The target was the YCII-related domain-containing protein from Hydnum rufescens UP504, possibly a single domain of it.

Target sequence: MSDALSKHLFLVYAPDLTDPDAFARRMAARERHVANAATLGAKGFIKVGGALLTPESITGGERKLIGSTLIVESTDIESVRKVIEADIYYTSNVWDPKALVITPFLASKI

Starting nanobody, numbered sequentially along the chain: QVQLQESGGGLVQAGGSLRLSCAASGSKRSPLDMGWYRQAPGKQREFVAISYSSTIAYAGSVKGRFTISRDNAKNTVYLQMNSLEPEDTAVYYCNVNSTIGDYWGQGTQVTVSA

In silico complex, binder last:
Amino acid sequence: MSDALSKHLFLVYAPDLTDPDAFARRMAARERHVANAATLGAKGFIKVGGALLTPESITGGERKLIGSTLIVESTDIESVRKVIEADIYYTSNVWDPKALVITPFLASKI
Amino acid sequence: QVQLQESGGGLVQAGGSLRLSCAASGSKRSPLDMGWYRQAPGKQREFVAISYSSTIAYAGSVKGRFTISRDNAKNTVYLQMNSLEPEDTAVYYCNVNSTIGDYWGQGTQVTVSA
């Protein structure tokens, strides 16, 4: 029997598209994306969220945004997918839909 | 804490030009990632231009007419606005993009008359 009320964690790995205009699209969508993320955080859906950077970004090189990642909590993967695909970064072609990964995540104590 | 001071707004006729400036103070980090947004009455604030690290990006509606530039020694960003149209009328806000949040100026009014 499926326990539809049980909550699970999921990793979302959302690389950005890399065409020349992708960064402009990200900047154009950012304010609305951040507002939605704040709402989802207040509801307990997003546990961790942030932008992904190149390694050079933290070693004195050119800082470059290359995607997003989230740790989210939900009852099932399809519910997570619906929320992610409704995000303006998905609908405005900031994230690469072919590179998007959503997978259950088992947290380790460290 | 970052403080932003904008200047250069005003009234101009269609086809004219204006140059906006925004100086950032109170940041230990330099250069800052700085940009411009605008908000027309009754509309949501929208992206105009950003200087992010070595990347410059523009909203499609201003590409070719507006130019962002910066003076890293002064932590100042500029927006040169040419070929202004009445649709460019808005309050223009300076923004510093930070990993822990955004900083915004108070805005400067740009009004373009037909």

All structures and effects on binding described here came from computed models of the complex, not from measurements.

The first design, T55E, was predicted to bind worse than the starting nanobody, which remained the parent sequence. Thr55, in the binder's CDR2, had rested against the target's Phe23. With glutamate there, the complex could not be modelled reliably. A negative charge may have been a poor neighbor for that aromatic ring.

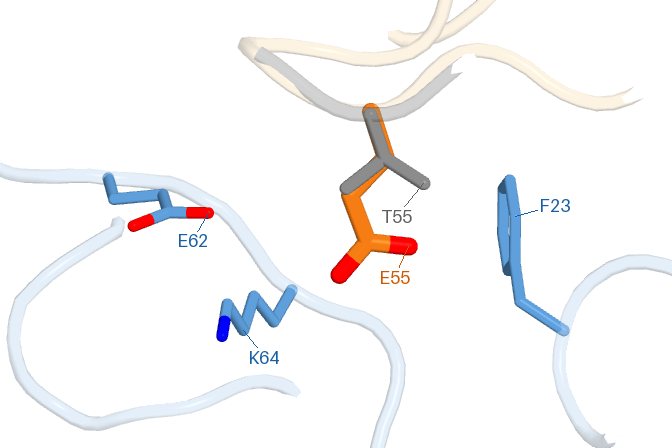
T55E is shown with target residues Phe23, Glu62 and Lys64, with the old side chain in gray, the new one in orange and the target's residues in blue. Here and below, any dashes link polar atoms that lie close in one sampled model; the text goes by what most predictions agree on, which may be fewer bonds.

I50L was expected to make a much weaker binder. In the parent sequence, Ile50 of CDR2 lay against Met27 in a target helix, but the leucine design had no dependable binding mode. Leucine is as large and nonpolar as isoleucine but branches farther from the backbone, so shape probably mattered here.

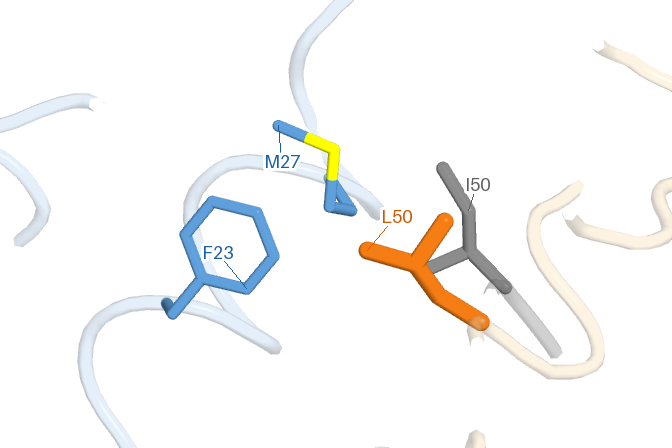
I50L is shown with the target's Phe23 and Met27.

Y52Q/Y58F, a pair of changes in CDR2, was predicted to weaken binding. The binder's Tyr52 had contacted the target's Phe23, Arg63 and Leu65 and hydrogen-bonded to Arg63, whereas Tyr58 only grazed the target's Ala24. The design's placement was uncertain. Losing the ring at position 52 seemed the likelier cause, though the two changes were not separated.

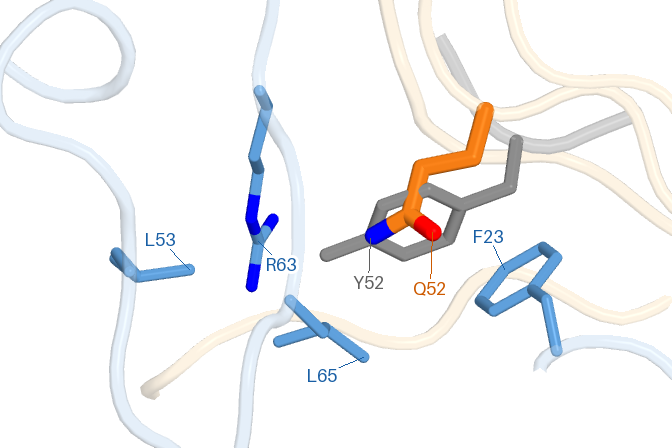
Y52Q is shown with the target's Phe23, Leu53, Arg63 and Leu65.

With S54Y, the nanobody was predicted to bind worse. Ser54 in CDR2 had sat against Glu62 in a target loop and formed a hydrogen bond with it. No trustworthy arrangement emerged for tyrosine, whose hydroxyl lies at the far end of a bulky ring and may have been unable to stand in for that of serine.

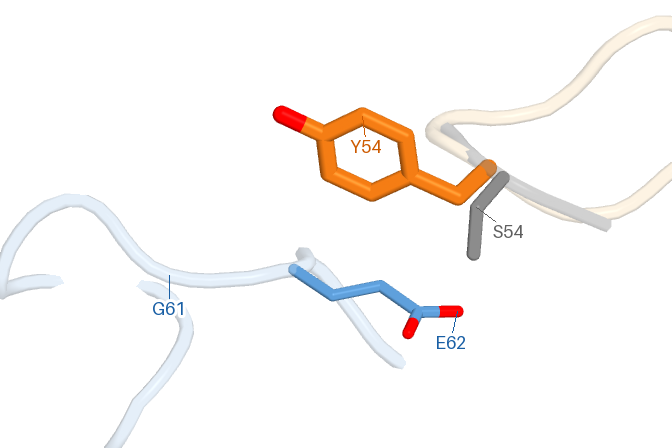
S54Y is shown with the target's Gly61 and Glu62.

S54N was expected to give a weaker binder. Asparagine still touched the target's Glu62 but lost the hydrogen bond that serine had made. The binder's Thr55 formed one to Glu62 instead, and its Asn97 settled against the target's Arg30, apparently without making up the difference. Both replacements suggested that a short hydroxyl side chain suited position 54.

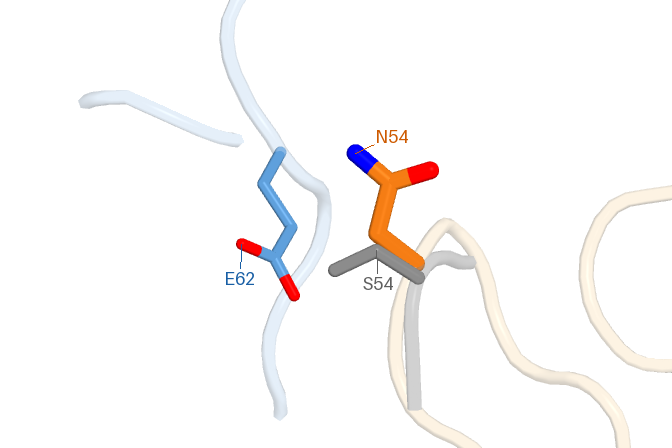
S54N is shown with the target's Glu62.

T55L was predicted to weaken binding. In principle a leucine could complement the target's Phe23, which Thr55 had touched, but the modelling did not settle on a credible complex. Since glutamate had also fared worse, a longer side chain may have been awkward here whatever its charge.

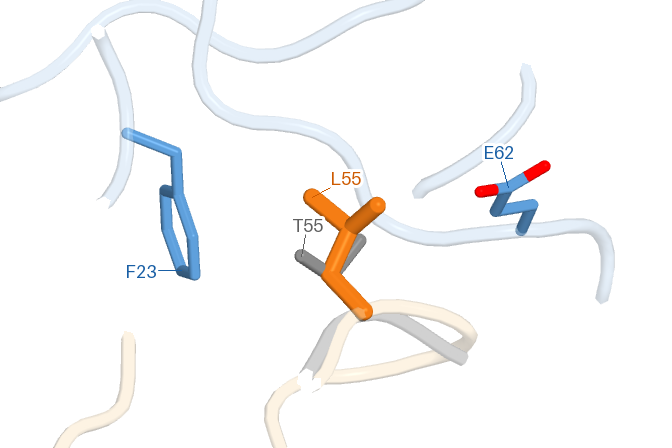
T55L is shown with the target's Phe23 and Glu62.

The design R29G/Y52E was predicted to bind far worse, and its position on the target was unresolved. Arg29 in the binder's CDR1 had been close to the target's Arg63, so glycine removed a possible repulsion. Glutamate, however, replaced the ring that had lain among the target's Phe23, Arg63 and Leu65. That loss plausibly outweighed any attraction to Arg63, although the glycine could also have contributed.

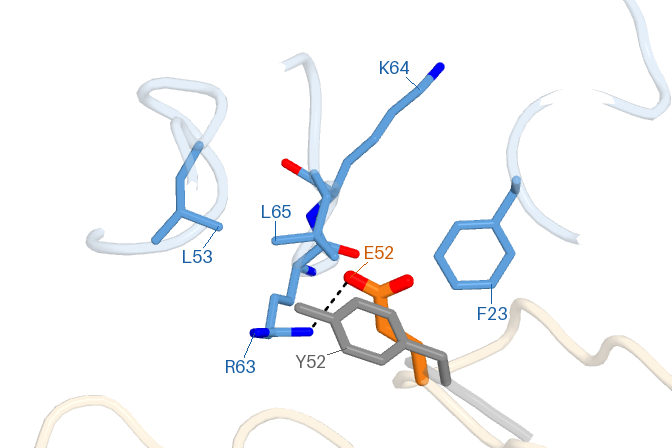
Y52E is shown with the target's Phe23, Leu53, Arg63, Lys64 and Leu65.

For Y58R, the prediction was a much weaker binder. The binder's Tyr58 had only brushed the target's Ala24, yet the arginine design could not be placed with any certainty. So marginal a contact did not explain the size of the effect. The parent sequence was still the starting nanobody.

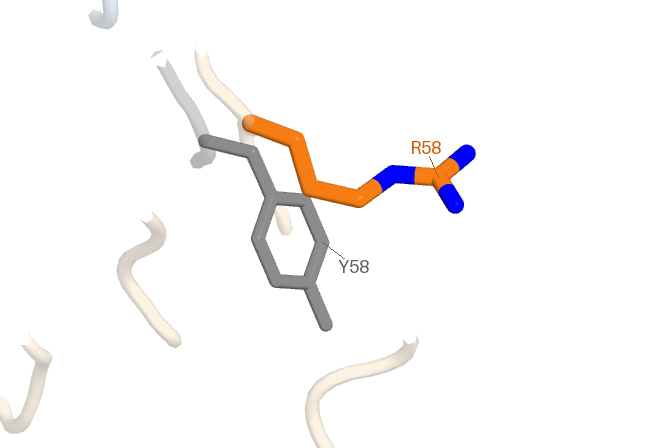
Y58R is shown with no target residue close enough to be drawn.

Y52F/S98G was predicted to strengthen binding and became the parent sequence. Phe52 kept tyrosine's contacts with the target's Phe23, Arg63 and Leu65 while giving up the hydrogen bond to Arg63, and the binder's Ile50 now reached Phe23 too. In CDR3, Ser98 had skimmed the target's Arg30, and glycine made no lasting contact. The ring at position 52 thus appeared to matter more than its hydroxyl, but the gain could not be assigned to either change alone.

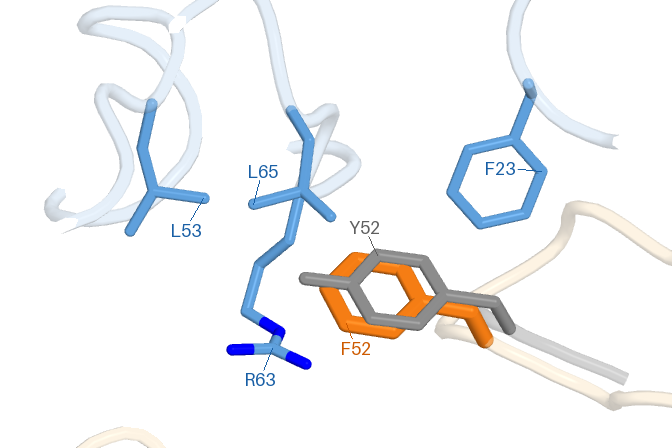
Y52F is shown with the target's Phe23, Leu53, Arg63 and Leu65.

R29S/T55E was expected to bind worse than this new parent sequence and was set aside. The binder's Arg29 no longer had a consistent partner on the target, and serine found none either. Glu55 lay against the target's Phe23 just as threonine had, so no lost contact accounted for the result. The earlier outcome of T55E alone cast suspicion on the glutamate.

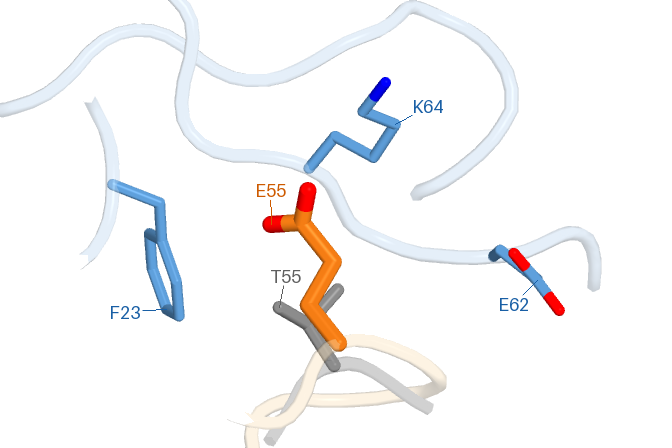
T55E is shown with the target's Phe23, Glu62 and Lys64.

F52L was predicted to weaken binding sharply. Phe52 had bridged the target's helical Phe23 and its loop residues Arg63 and Leu65, and with leucine no reliable complex was obtained. Nonpolar character alone did not seem sufficient. A broad, flat ring probably filled this space in a way that a smaller, branched side chain could not.

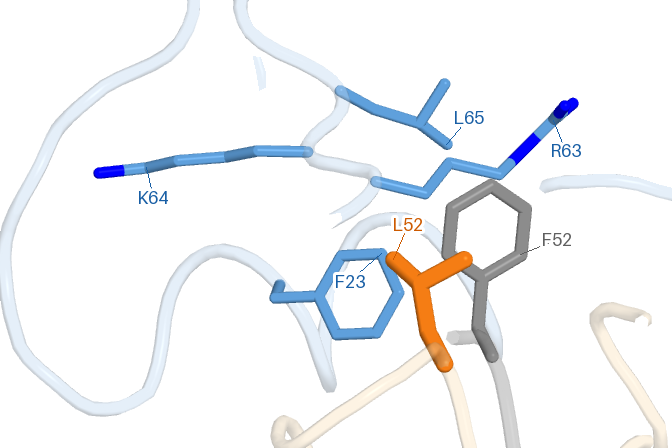
F52L is shown with the target's Phe23, Arg63, Lys64 and Leu65.

T55L, now made in the parent sequence carrying Y52F/S98G, was expected to be a weaker binder. This time the complex could be interpreted, and leucine took over threonine's contact with the target's Phe23. Its extra nonpolar bulk gained no new partner, and the contacts did not reveal why it fared worse.

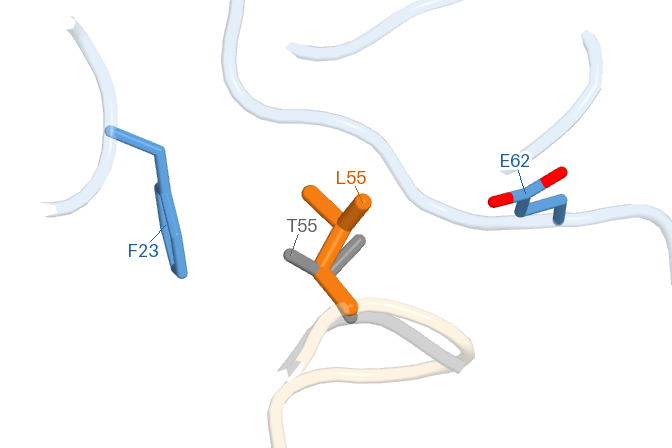
T55L is shown with the target's Phe23 and Glu62.

The change N97M was predicted to strengthen binding greatly and was carried forward into the parent sequence. Asn97 in CDR3 had made only glancing contact with the target's Arg30. Methionine nestled against both Arg30 and Met27, and the binder's Phe52 added a contact with the target's Lys64. A long, flexible, nonpolar side chain probably suited the surface offered by Met27 and the hydrocarbon stretch of Arg30 better than a short amide did.

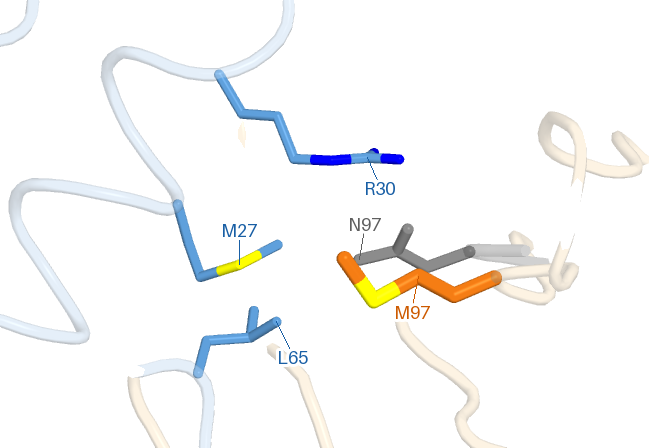
N97M is shown with the target's Met27, Arg30 and Leu65.

P31N/T55E was predicted to bind about as well as the parent sequence, which was retained. Pro31 in CDR1 had made no regular contact, while asparagine just reached the target's Arg63. Glu55 preserved the contact with Phe23, but the binder's Ser54 no longer rested against the target's Glu62, nor its Met97 against Met27. Why these losses and the glutamate were tolerated was unclear, since both the accompanying change and the parent sequence differed from earlier T55E designs.

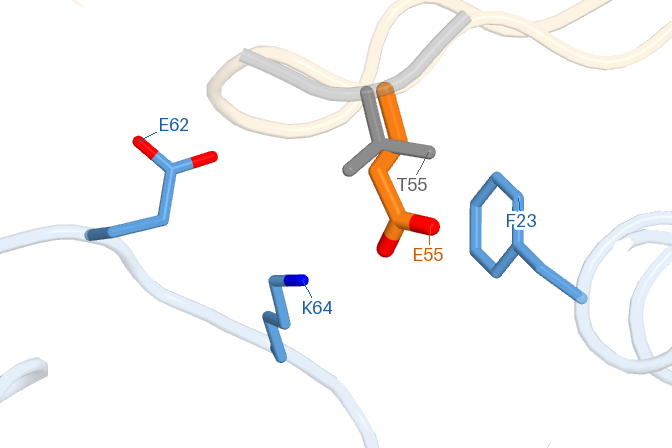
T55E is shown with the target's Phe23, Glu62 and Lys64.

R29S alone was expected to leave binding essentially unchanged and was not kept. Neither arginine nor serine at this CDR1 position engaged the target consistently. This supported the idea that the glutamate had been the liability in R29S/T55E, although that design had been made before N97M.

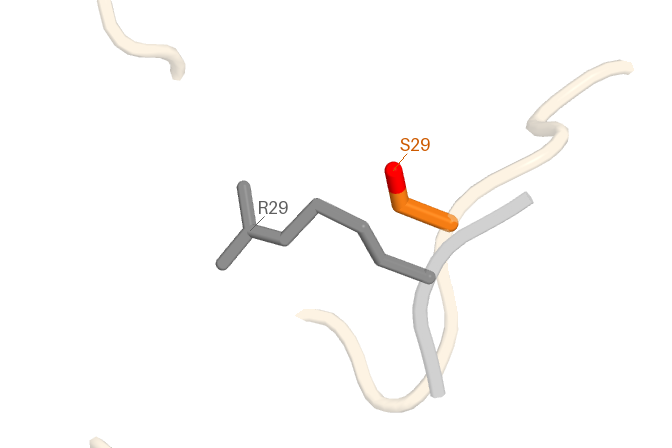
R29S is shown with no target residue close enough to be drawn.

Y58G made little difference to predicted binding, so the parent sequence stood. Glycine, like tyrosine, remained at the very edge of contact with the target's Ala24. The binder's ring was apparently dispensable in this background, which hinted that the earlier Y58R result owed more to adding arginine than to removing tyrosine.

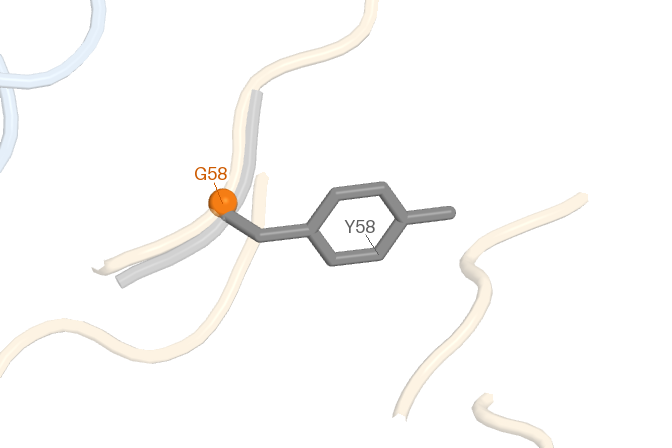
Y58G is shown with no target residue close enough to be drawn.

The best design overall carried Y52F/N97M/S98G. It had a confidently modelled interface and was predicted to bind far better than the starting nanobody.

Final sequence: QVQLQESGGGLVQAGGSLRLSCAASGSKRSPLDMGWYRQAPGKQREFVAISFSSTIAYAGSVKGRFTISRDNAKNTVYLQMNSLEPEDTAVYYCNVMGTIGDYWGQGTQVTVSA

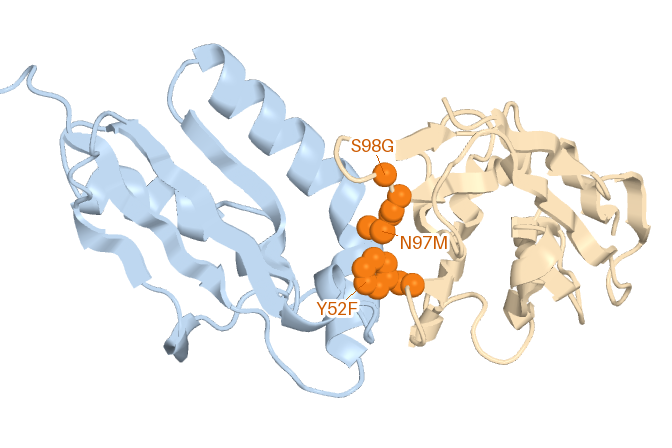
The whole final complex is shown with the target in pale blue, the binder in pale orange and the side chains that differ from the start as orange spheres.

Taken together, the predictions favored a binder that covered the target's helical Phe23 and Met27 with well-fitting nonpolar side chains and reached across to the loop from Glu62 to Leu65. Binder position 52 called for an aromatic ring, with phenylalanine meeting Phe23, Arg63, Lys64 and Leu65. Position 50 favored isoleucine against Phe23 and Met27, and methionine at position 97, against Met27 and Arg30, gave the clearest predicted gain from a single change. Small hydroxyl-bearing residues suited the neighboring CDR2 positions, with Ser54 hydrogen-bonding to the target's Glu62 and Thr55 beside Phe23.

Other modelled contacts were never tested by substitution. The binder's Asp33, Arg45 and Asp102 formed salt bridges with the target's Arg63, Glu31 and Arg30, respectively, and its Ser53 hydrogen-bonded to the backbone of Arg63. The binder's Phe47 lay against Met27 and Ala28, its Ala57 against Phe23 and Ala24, and its Trp104 against Glu31.

Within the binder, the predictions argued against leucine at position 50, non-aromatic residues at 52, larger residues at 54, leucine and usually glutamate at 55, and arginine at 58. Serine at 29 and glycine at 58 were tolerated but brought no expected advantage.